A glutamate stands out at this site on the MIP18 family-like domain-containing protein, a charged side chain in a loop of proline, leucine and methionine. The starting nanobody meets it with hydrogen bonds from two tyrosines. All structures and outcomes here come from computation, and none has been confirmed by experiment.

Target: MAEEIQLIDALKQVIDPELMVNIVDLGLVYDIAQEEEGVVQVQMTLTSPACPAGPQIISQAKMALEGVEDVNEAKIELVMSPPWSPERMTDDARDQLGIF

Starting nanobody: QVQLVESGGGLVQAGGSLRLSCAASGITSSINLNGWYRQAPGKERELVAGIKVRGGNTYYADSVKGRFTISRDNAKNTVYLQMNSLKPEDTAVYYCAALIVSRPIEYYWGQGTQVTVSS

Backbone model:
């Protein structure tokens, strides 16, 4: 099984192209679970149900996780509950967007 | 409310240039990011370029890097897309967008301007 920190670091490589901030610092990753045979399940959300970049973000998250040693398959589940809010962002993400 | 009006689209030969403008009006002080999106017939709307209002950082889709430049005139609340070395594949309706960070992220769209690149 991969270390959870390796999975988180991989997901930090995925940038939301509309906000230009990585998906971990945006607070989009809700849960990471590892199954047998190197299968990783991720629950994540989008900053809006109408986000046009959603498919790109999901594809990049899957690719980034599948690049980690001991990960054979990544499954991204898009969840809309609880809804995303700006309070989920790290302080660094808030600074990057000019939100305090 | 934010209202966006695009202009500058048209017909141009491959290799040519166009400059799109997007004028914002209404309550514009809340805008955190601007973007240009495009939608070709039968395709999904895609992000072409984005710019942060604060700091001015930019994003470009791989397909337009080196050819397109987004910029913003803060005094005029106007966003531009300079499109150089145009290709037939760039043919689409171009939409400007304003994004406001809230719950959820709010998108404001213009009505779109047609860009047609002939070979």
């Amino acid at each position: 099984m991969a270390e959870e920190i390796q999975l988180i670091d991989a997901l930090k490589q995925v940038i939301d192209p509309e906000l230009m901030v990585n998906i971990v610092d945006l607070g989009l990753v809700y849960d990471i679970a590892q199954e047998e045979e190197g299968v990783v399940q991720v629950q994540m959300t989008l900053t809006s149900p109408a986000c046009p970049a959603g498919p790109q973000i999901i594809s990049q998250a899957k690719m980034a996780l599948e690049g980690v040693e001991d990960v054979n398959e990544a499954k991204i589940e898009l969840v809309m509950s609880p809804p995303w809010s700006p309070e989920r962002m790290t302080d660094d993400a808030r600074d990057q967007l000019g939100i305090f | 409310q934010v209202q966006l009006v695009e202009s500058g689209g048209g017909l141009v030969q491959a290799g040519g240039s166009l400059r799109l403008s997007c004028a914002a009006s209404g309550i514009t002080s809340s805008i955190n990011l601007n973007g240009w999106y495009r939608q070709a017939p039968g395709k999904e709307r895609e992000l072409v370029a984005g710019i942060k209002v604060r700091g001015g950082n930019t994003y470009y889709a791989d397909s337009v890097k080196g050819r397109f430049t987004i910029s913003r005139d803060n005094a005029k609340n106007t966003v531009y897309l300079q499109m150089n070395s145009l290709k037939p594949e760039d043919t689409a309706v171009y939409y400007c967008a304003a994004l406001i960070v809230s719950r959820p992220i709010e998108y404001y769209w213009g009505q779109g301007t047609q860009v047609t690149v002939s070979s």

Numbering runs sequentially along each chain, without an antibody scheme. That glutamate is target E18, and the tyrosines are binder Y37 in the framework and Y107 in CDR3. CDR2 lies against target M20, CDR1 is near target L97, and CDR3 spans the target loops around T47 and W84. Each candidate is built on the best design so far, the incumbent, and judged against it.

Our calculations indicate that Y59N, in CDR2, favors complex formation. The tyrosine rests against target P17 and M20; asparagine keeps the M20 contact and hydrogen-bonds to the P17 backbone. A short amide that satisfies a backbone group seems to suit this spot better than a ring lying over it. This candidate becomes the incumbent.

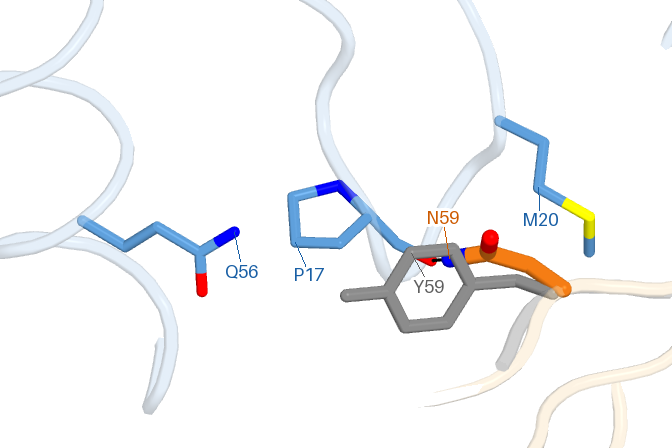
Y59N beside target P17, M20 and Q56, with the old side chain gray, the new one orange and target residues blue. Only one of the repeated predictions is pictured each time, with dashes for its possible hydrogen bonds; the discussion ignores those that don't recur across predictions.

Engineered into the incumbent, L33V/R103S/I105V tightens predicted binding, and all three substitutions carry forward. In CDR1, V33 only grazes target L19 and L97, where leucine was seated. In CDR3, S103 keeps the contact with target S85, while V105 gives up L19 but retains target W84 and the backbone-to-backbone hydrogen bond with target T47. Smaller side chains may let the loops settle more comfortably, though the credit cannot be divided.

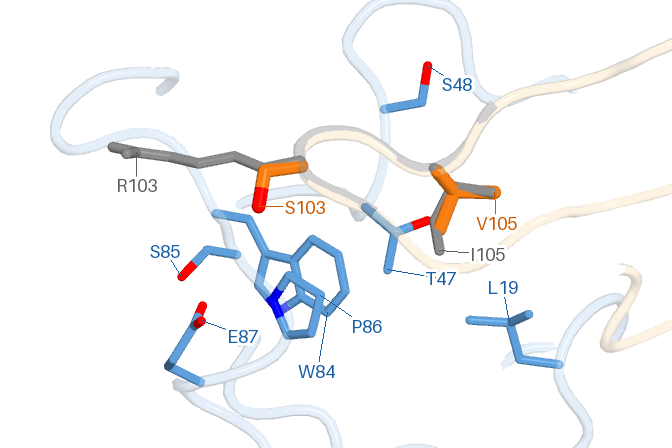
I105V and R103S with target L19, T47, W84 and S85.

After S102N/Y107W, the binder is expected to bind far more loosely. CDR3 position 102 remains peripheral. Tryptophan at 107 still covers target E18 and P52 but lacks the tyrosine's hydrogen bond to E18, and binder Y37 loses target P52. The missing hydroxyl is a plausible cause, and new contacts from binder L99 and S103 do not compensate.

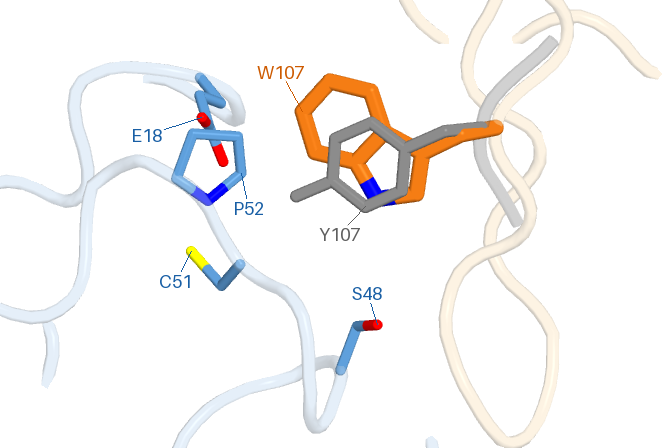
Y107W with target E18, S48, C51 and P52.

N32S/V101S appears to impair modelled binding severely. In CDR1, serine preserves the hydrogen bond from position 32 to the target L97 backbone. In CDR3, S101 keeps target I99 but loses P86, so a polar group may be a poor substitute between these nonpolar residues. Farther away, binder Y37 leaves target P52, and binder R54 loses its bond to the target D95 backbone.

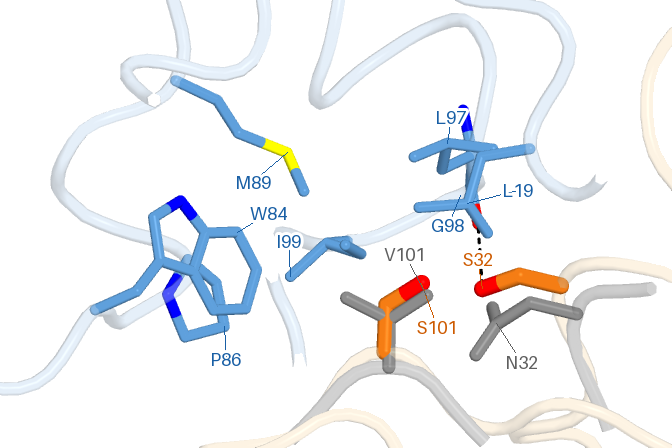
V101S and N32S with target P86, L97 and I99.

The L99S/Y107L candidate is one to drop, with much worse predicted binding. In the incumbent's CDR3, L99 brushes target E18 and L19, while Y107 donates a hydrogen bond to E18 that leucine cannot supply. That loss could matter, but the variant cannot be placed reliably, so its contacts are unknown.

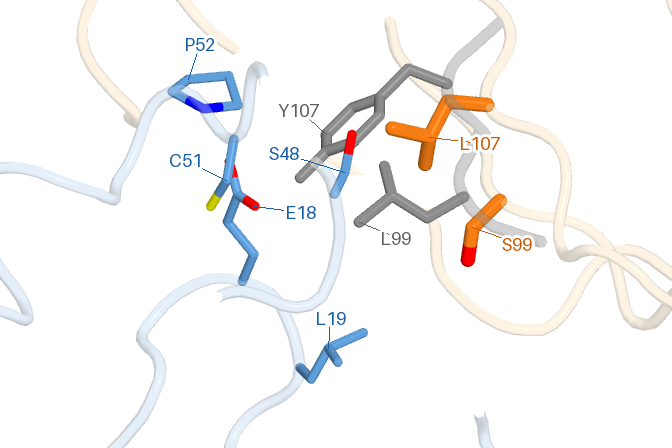
Y107L and L99S laid onto the earlier design's pose, near target E18, L19 and P52.

The K52P/P104F candidate shows reduced binding in the calculations. Binder K52, in CDR2, hydrogen-bonds to target Q96 and the M20 backbone; proline retains only the packing against M20. In CDR3, phenylalanine merely skims target S48 and P49, where P104 sat snugly, and binder R54 and S103 also lose contacts. Adding one proline and removing another could disturb both loops.

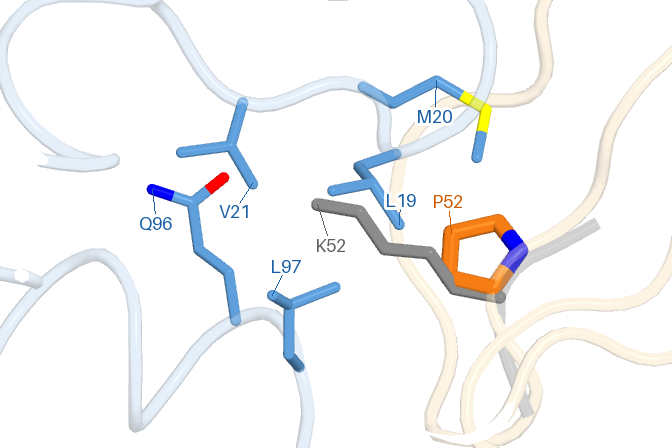
K52P with target L19, M20, Q96 and L97.

The calculations indicate that K52L/T58Q favors the complex, and both CDR2 substitutions join the incumbent. Leucine also forfeits the lysine's hydrogen bonds, so those are evidently dispensable here. It stays against target M20, a natural partner for an aliphatic side chain, whereas position 58 hardly reaches M20 before or after. Leucine is the more tempting explanation, but it is not tested alone.

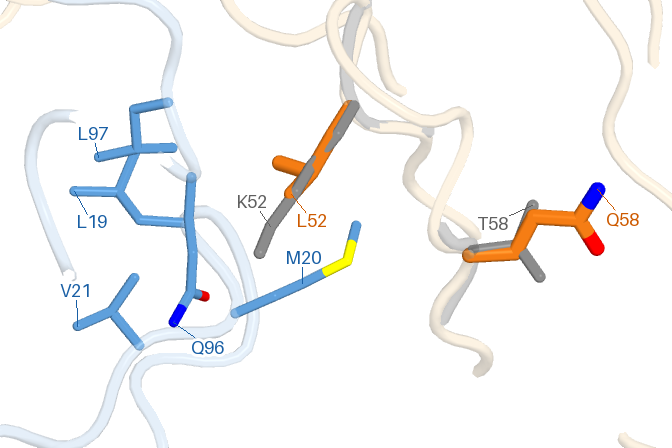
K52L and T58Q with target L19, M20 and Q96.

Introduced into this new incumbent, N59K loosens predicted binding. Lysine lies along target P17 and M20 without the asparagine's bond to the P17 backbone, and framework Y37 and W109 both lose target P52. Tyrosine and lysine each offer only packing here and each trail asparagine, which suggests that the hydrogen bond matters.

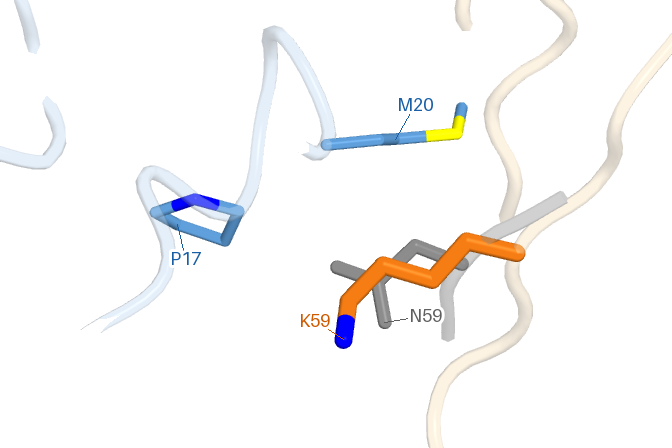
N59K with target P17 and M20.

After V33Y/I51N/S103L, the modelled binder holds on much more weakly. Y33 now presses against target E18, while framework Y37 and L47 lose their packing on it, as though the new ring crowds them out. L103 adds target P86 without rescuing the design. N51, in CDR2, stays marginal to the interface, although a polar residue there could unsettle the nanobody itself.

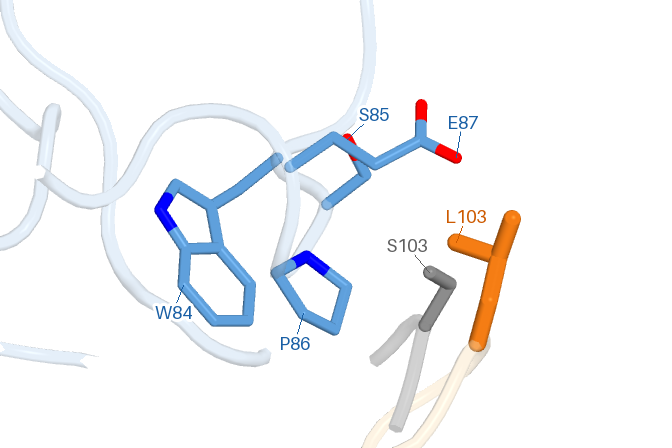
S103L with target W84, S85, P86 and E87.

P104G appears to weaken binding in the prediction. Glycine abandons the proline's seat on target S48 and P49 and only brushes W84 and P86. Binder S103 also loses target S85, and binder Y107 loses target C51. Proline probably supplies both a fitting surface and the stiffness that positions its CDR3 neighbors.

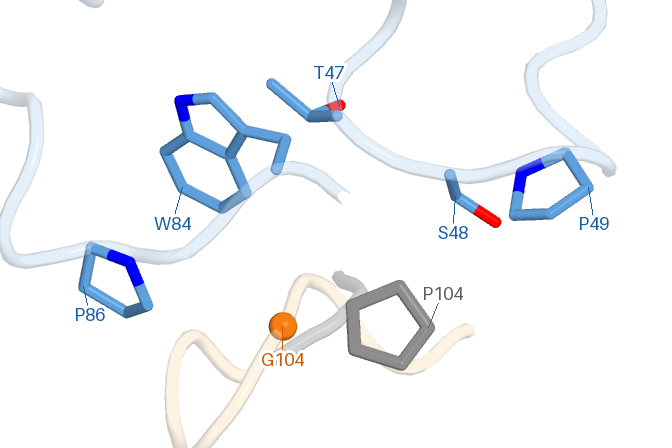
P104G with target S48, P49, W84 and P86.

The N32E/V33I/N57D candidate is a discard, computed to bind far worse. In the incumbent, N32 bonds to the target L97 backbone, while V33 and CDR2 residue N57 make only glancing contacts. Two new carboxylates may be unwelcome on an acidic target, but with no trustworthy pose this remains conjecture.

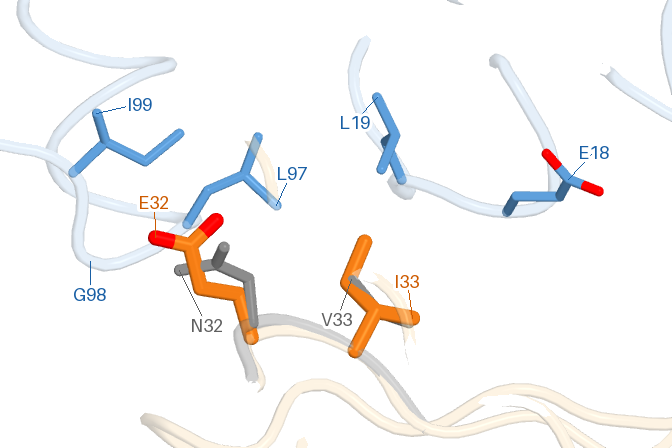
V33I and N32E laid onto the earlier design's pose, near target E18, L19 and L97.

The V33T/L99F candidate shows sharply reduced predicted binding. T33 remains loosely engaged, and F99 contacts target E18 as the incumbent's leucine now does. The losses lie around them: binder L47 and Y107 no longer pack against E18, and binder Y37 leaves target P52. The larger ring may distort the fit around the glutamate, though the threonine could contribute.

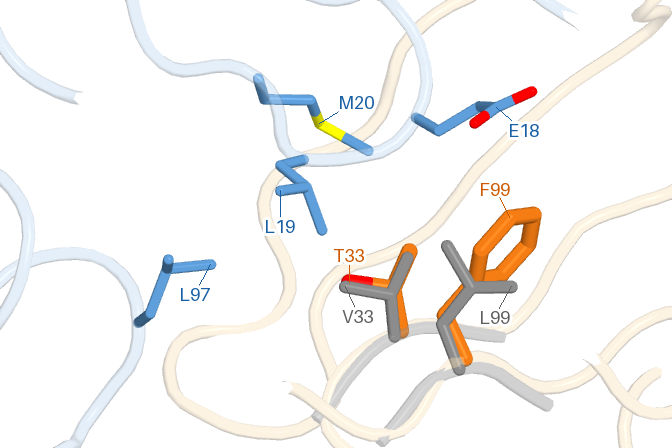
V33T and L99F with target E18, L19, M20 and L97.

Our calculations indicate that L52F disfavors complex formation. Where leucine engages only target M20, phenylalanine also reaches L19, Q96 and L97, and binder S103 gains a hydrogen bond to the target W84 backbone. The contacts do not explain this result; touching more of the target is no guarantee of a better fit.

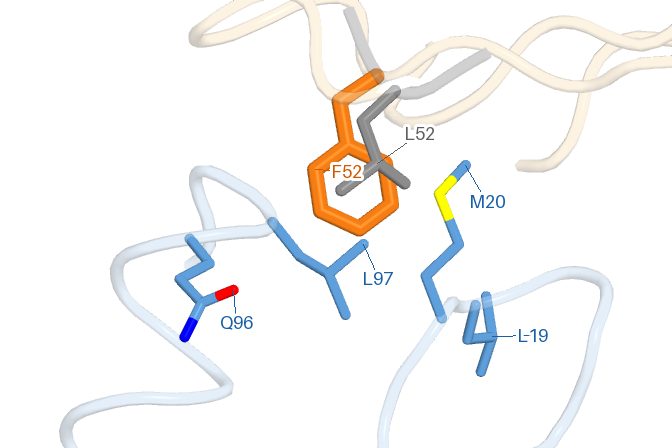
L52F with target L19, M20, Q96 and L97.

Built into the incumbent, L52M/S103I is predicted to loosen binding. M52 keeps target M20 and adds Q96, while I103 keeps target S85 and adds P86. Again no lost contact accounts for the setback, and either substitution could be responsible.

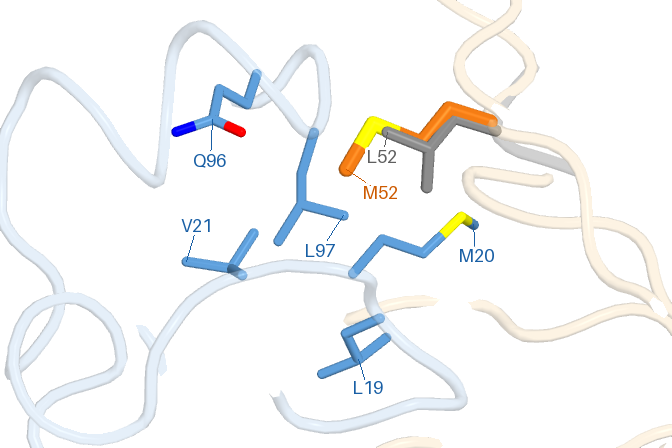
L52M with target L19, M20, Q96 and L97.

After T28I/P104G, the binder is expected to bind less tightly. CDR1 position 28 has no consistent contact with the target in either form. G104 once more lets go of target S48 and P49, and binder S103 slips off target S85. This echoes P104G alone, so the glycine is probably sufficient explanation.

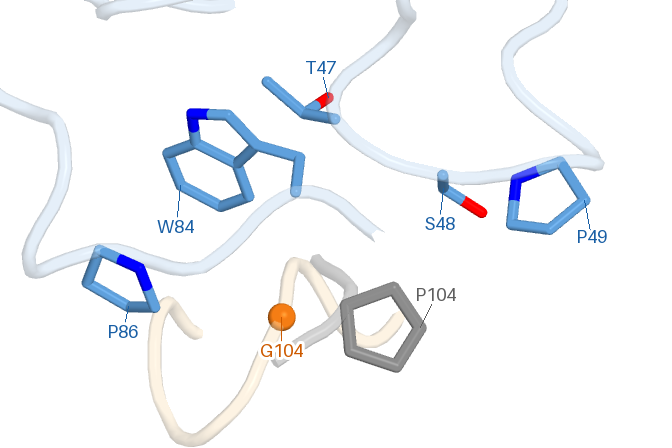
P104G with target T47, S48, P49, W84 and P86.

N32Y/G50V/Q58M appears to impair computed binding greatly. Y32 trades the hydrogen bond to the target L97 backbone for contact with target I99. In CDR2, V50 places a side chain against target E18 as binder L47 loses its hold there, while M58 stays peripheral. Both the lost bond and crowding at the glutamate are reasonable suspects.

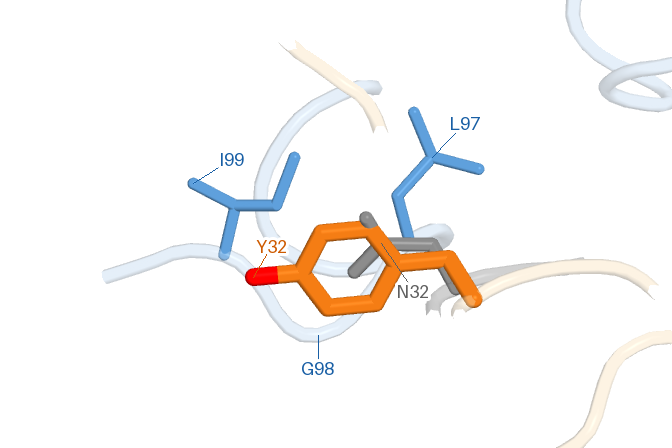
N32Y with target L97, G98 and I99.

The V101I/S102I/S103Y candidate is set aside, with weaker binding predicted. I101 keeps target I99 but shifts from P86 to L19 and L97. I102 remains at the fringe, and Y103 spreads over target P83, W84 and S85. Losing P86 may matter, as it also accompanies the V101S setback, but neither substitution at 101 is tested alone.

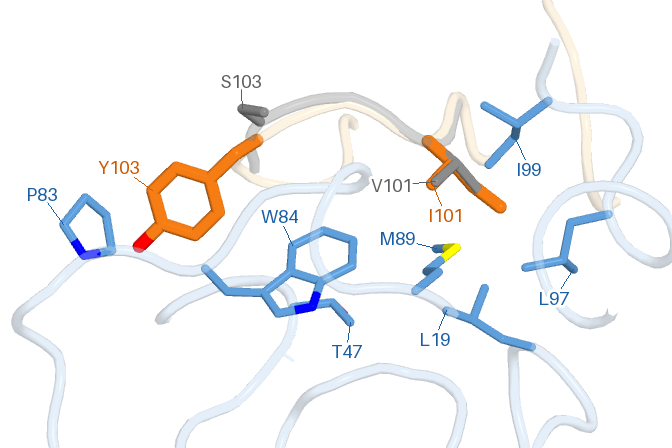
V101I and S103Y with target L19, P83, W84, L97 and I99.

The best design overall is therefore L33V/K52L/T58Q/Y59N/R103S/I105V. It is predicted to bind far better than the starting nanobody, and its interface is modelled with confidence.

Final nanobody: QVQLVESGGGLVQAGGSLRLSCAASGITSSINVNGWYRQAPGKERELVAGILVRGGNQNYADSVKGRFTISRDNAKNTVYLQMNSLKPEDTAVYYCAALIVSSPVEYYWGQGTQVTVSS

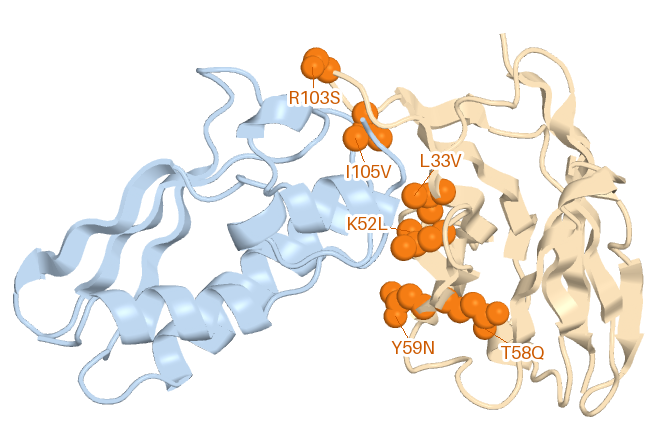
The whole final complex, with the target pale blue, the binder pale orange and side chains that differ from the start as orange spheres.

The predictions favor a binder that holds target E18 with the hydroxyls of Y37 and Y107 and flanks it with L47 and L99, while those tyrosines and W109 cover target P52. In CDR2 they favor a moderate aliphatic side chain, L52, against target M20, and a short amide, N59, at the target P17 backbone. Binder N32 and R54 supply further hydrogen bonds to the target backbone at L97 and D95. CDR3 does best with compact residues: V101 between target P86 and I99, S103 on target S85, a rigid P104 on target S48 and P49, and V105 pairing its backbone with target T47.

They disfavor glycine at binder position 104, phenylalanine at 52, and lysine or tyrosine at 59. Combined substitutions also warn, less specifically, against replacing Y107, adding acidic residues at 32 and 57, or putting bulk at 33, 50 or 99 beside the target glutamate. On this surface, modest side chains and well-placed hydrogen bonds are predicted to serve better than larger residues that simply reach more of the target.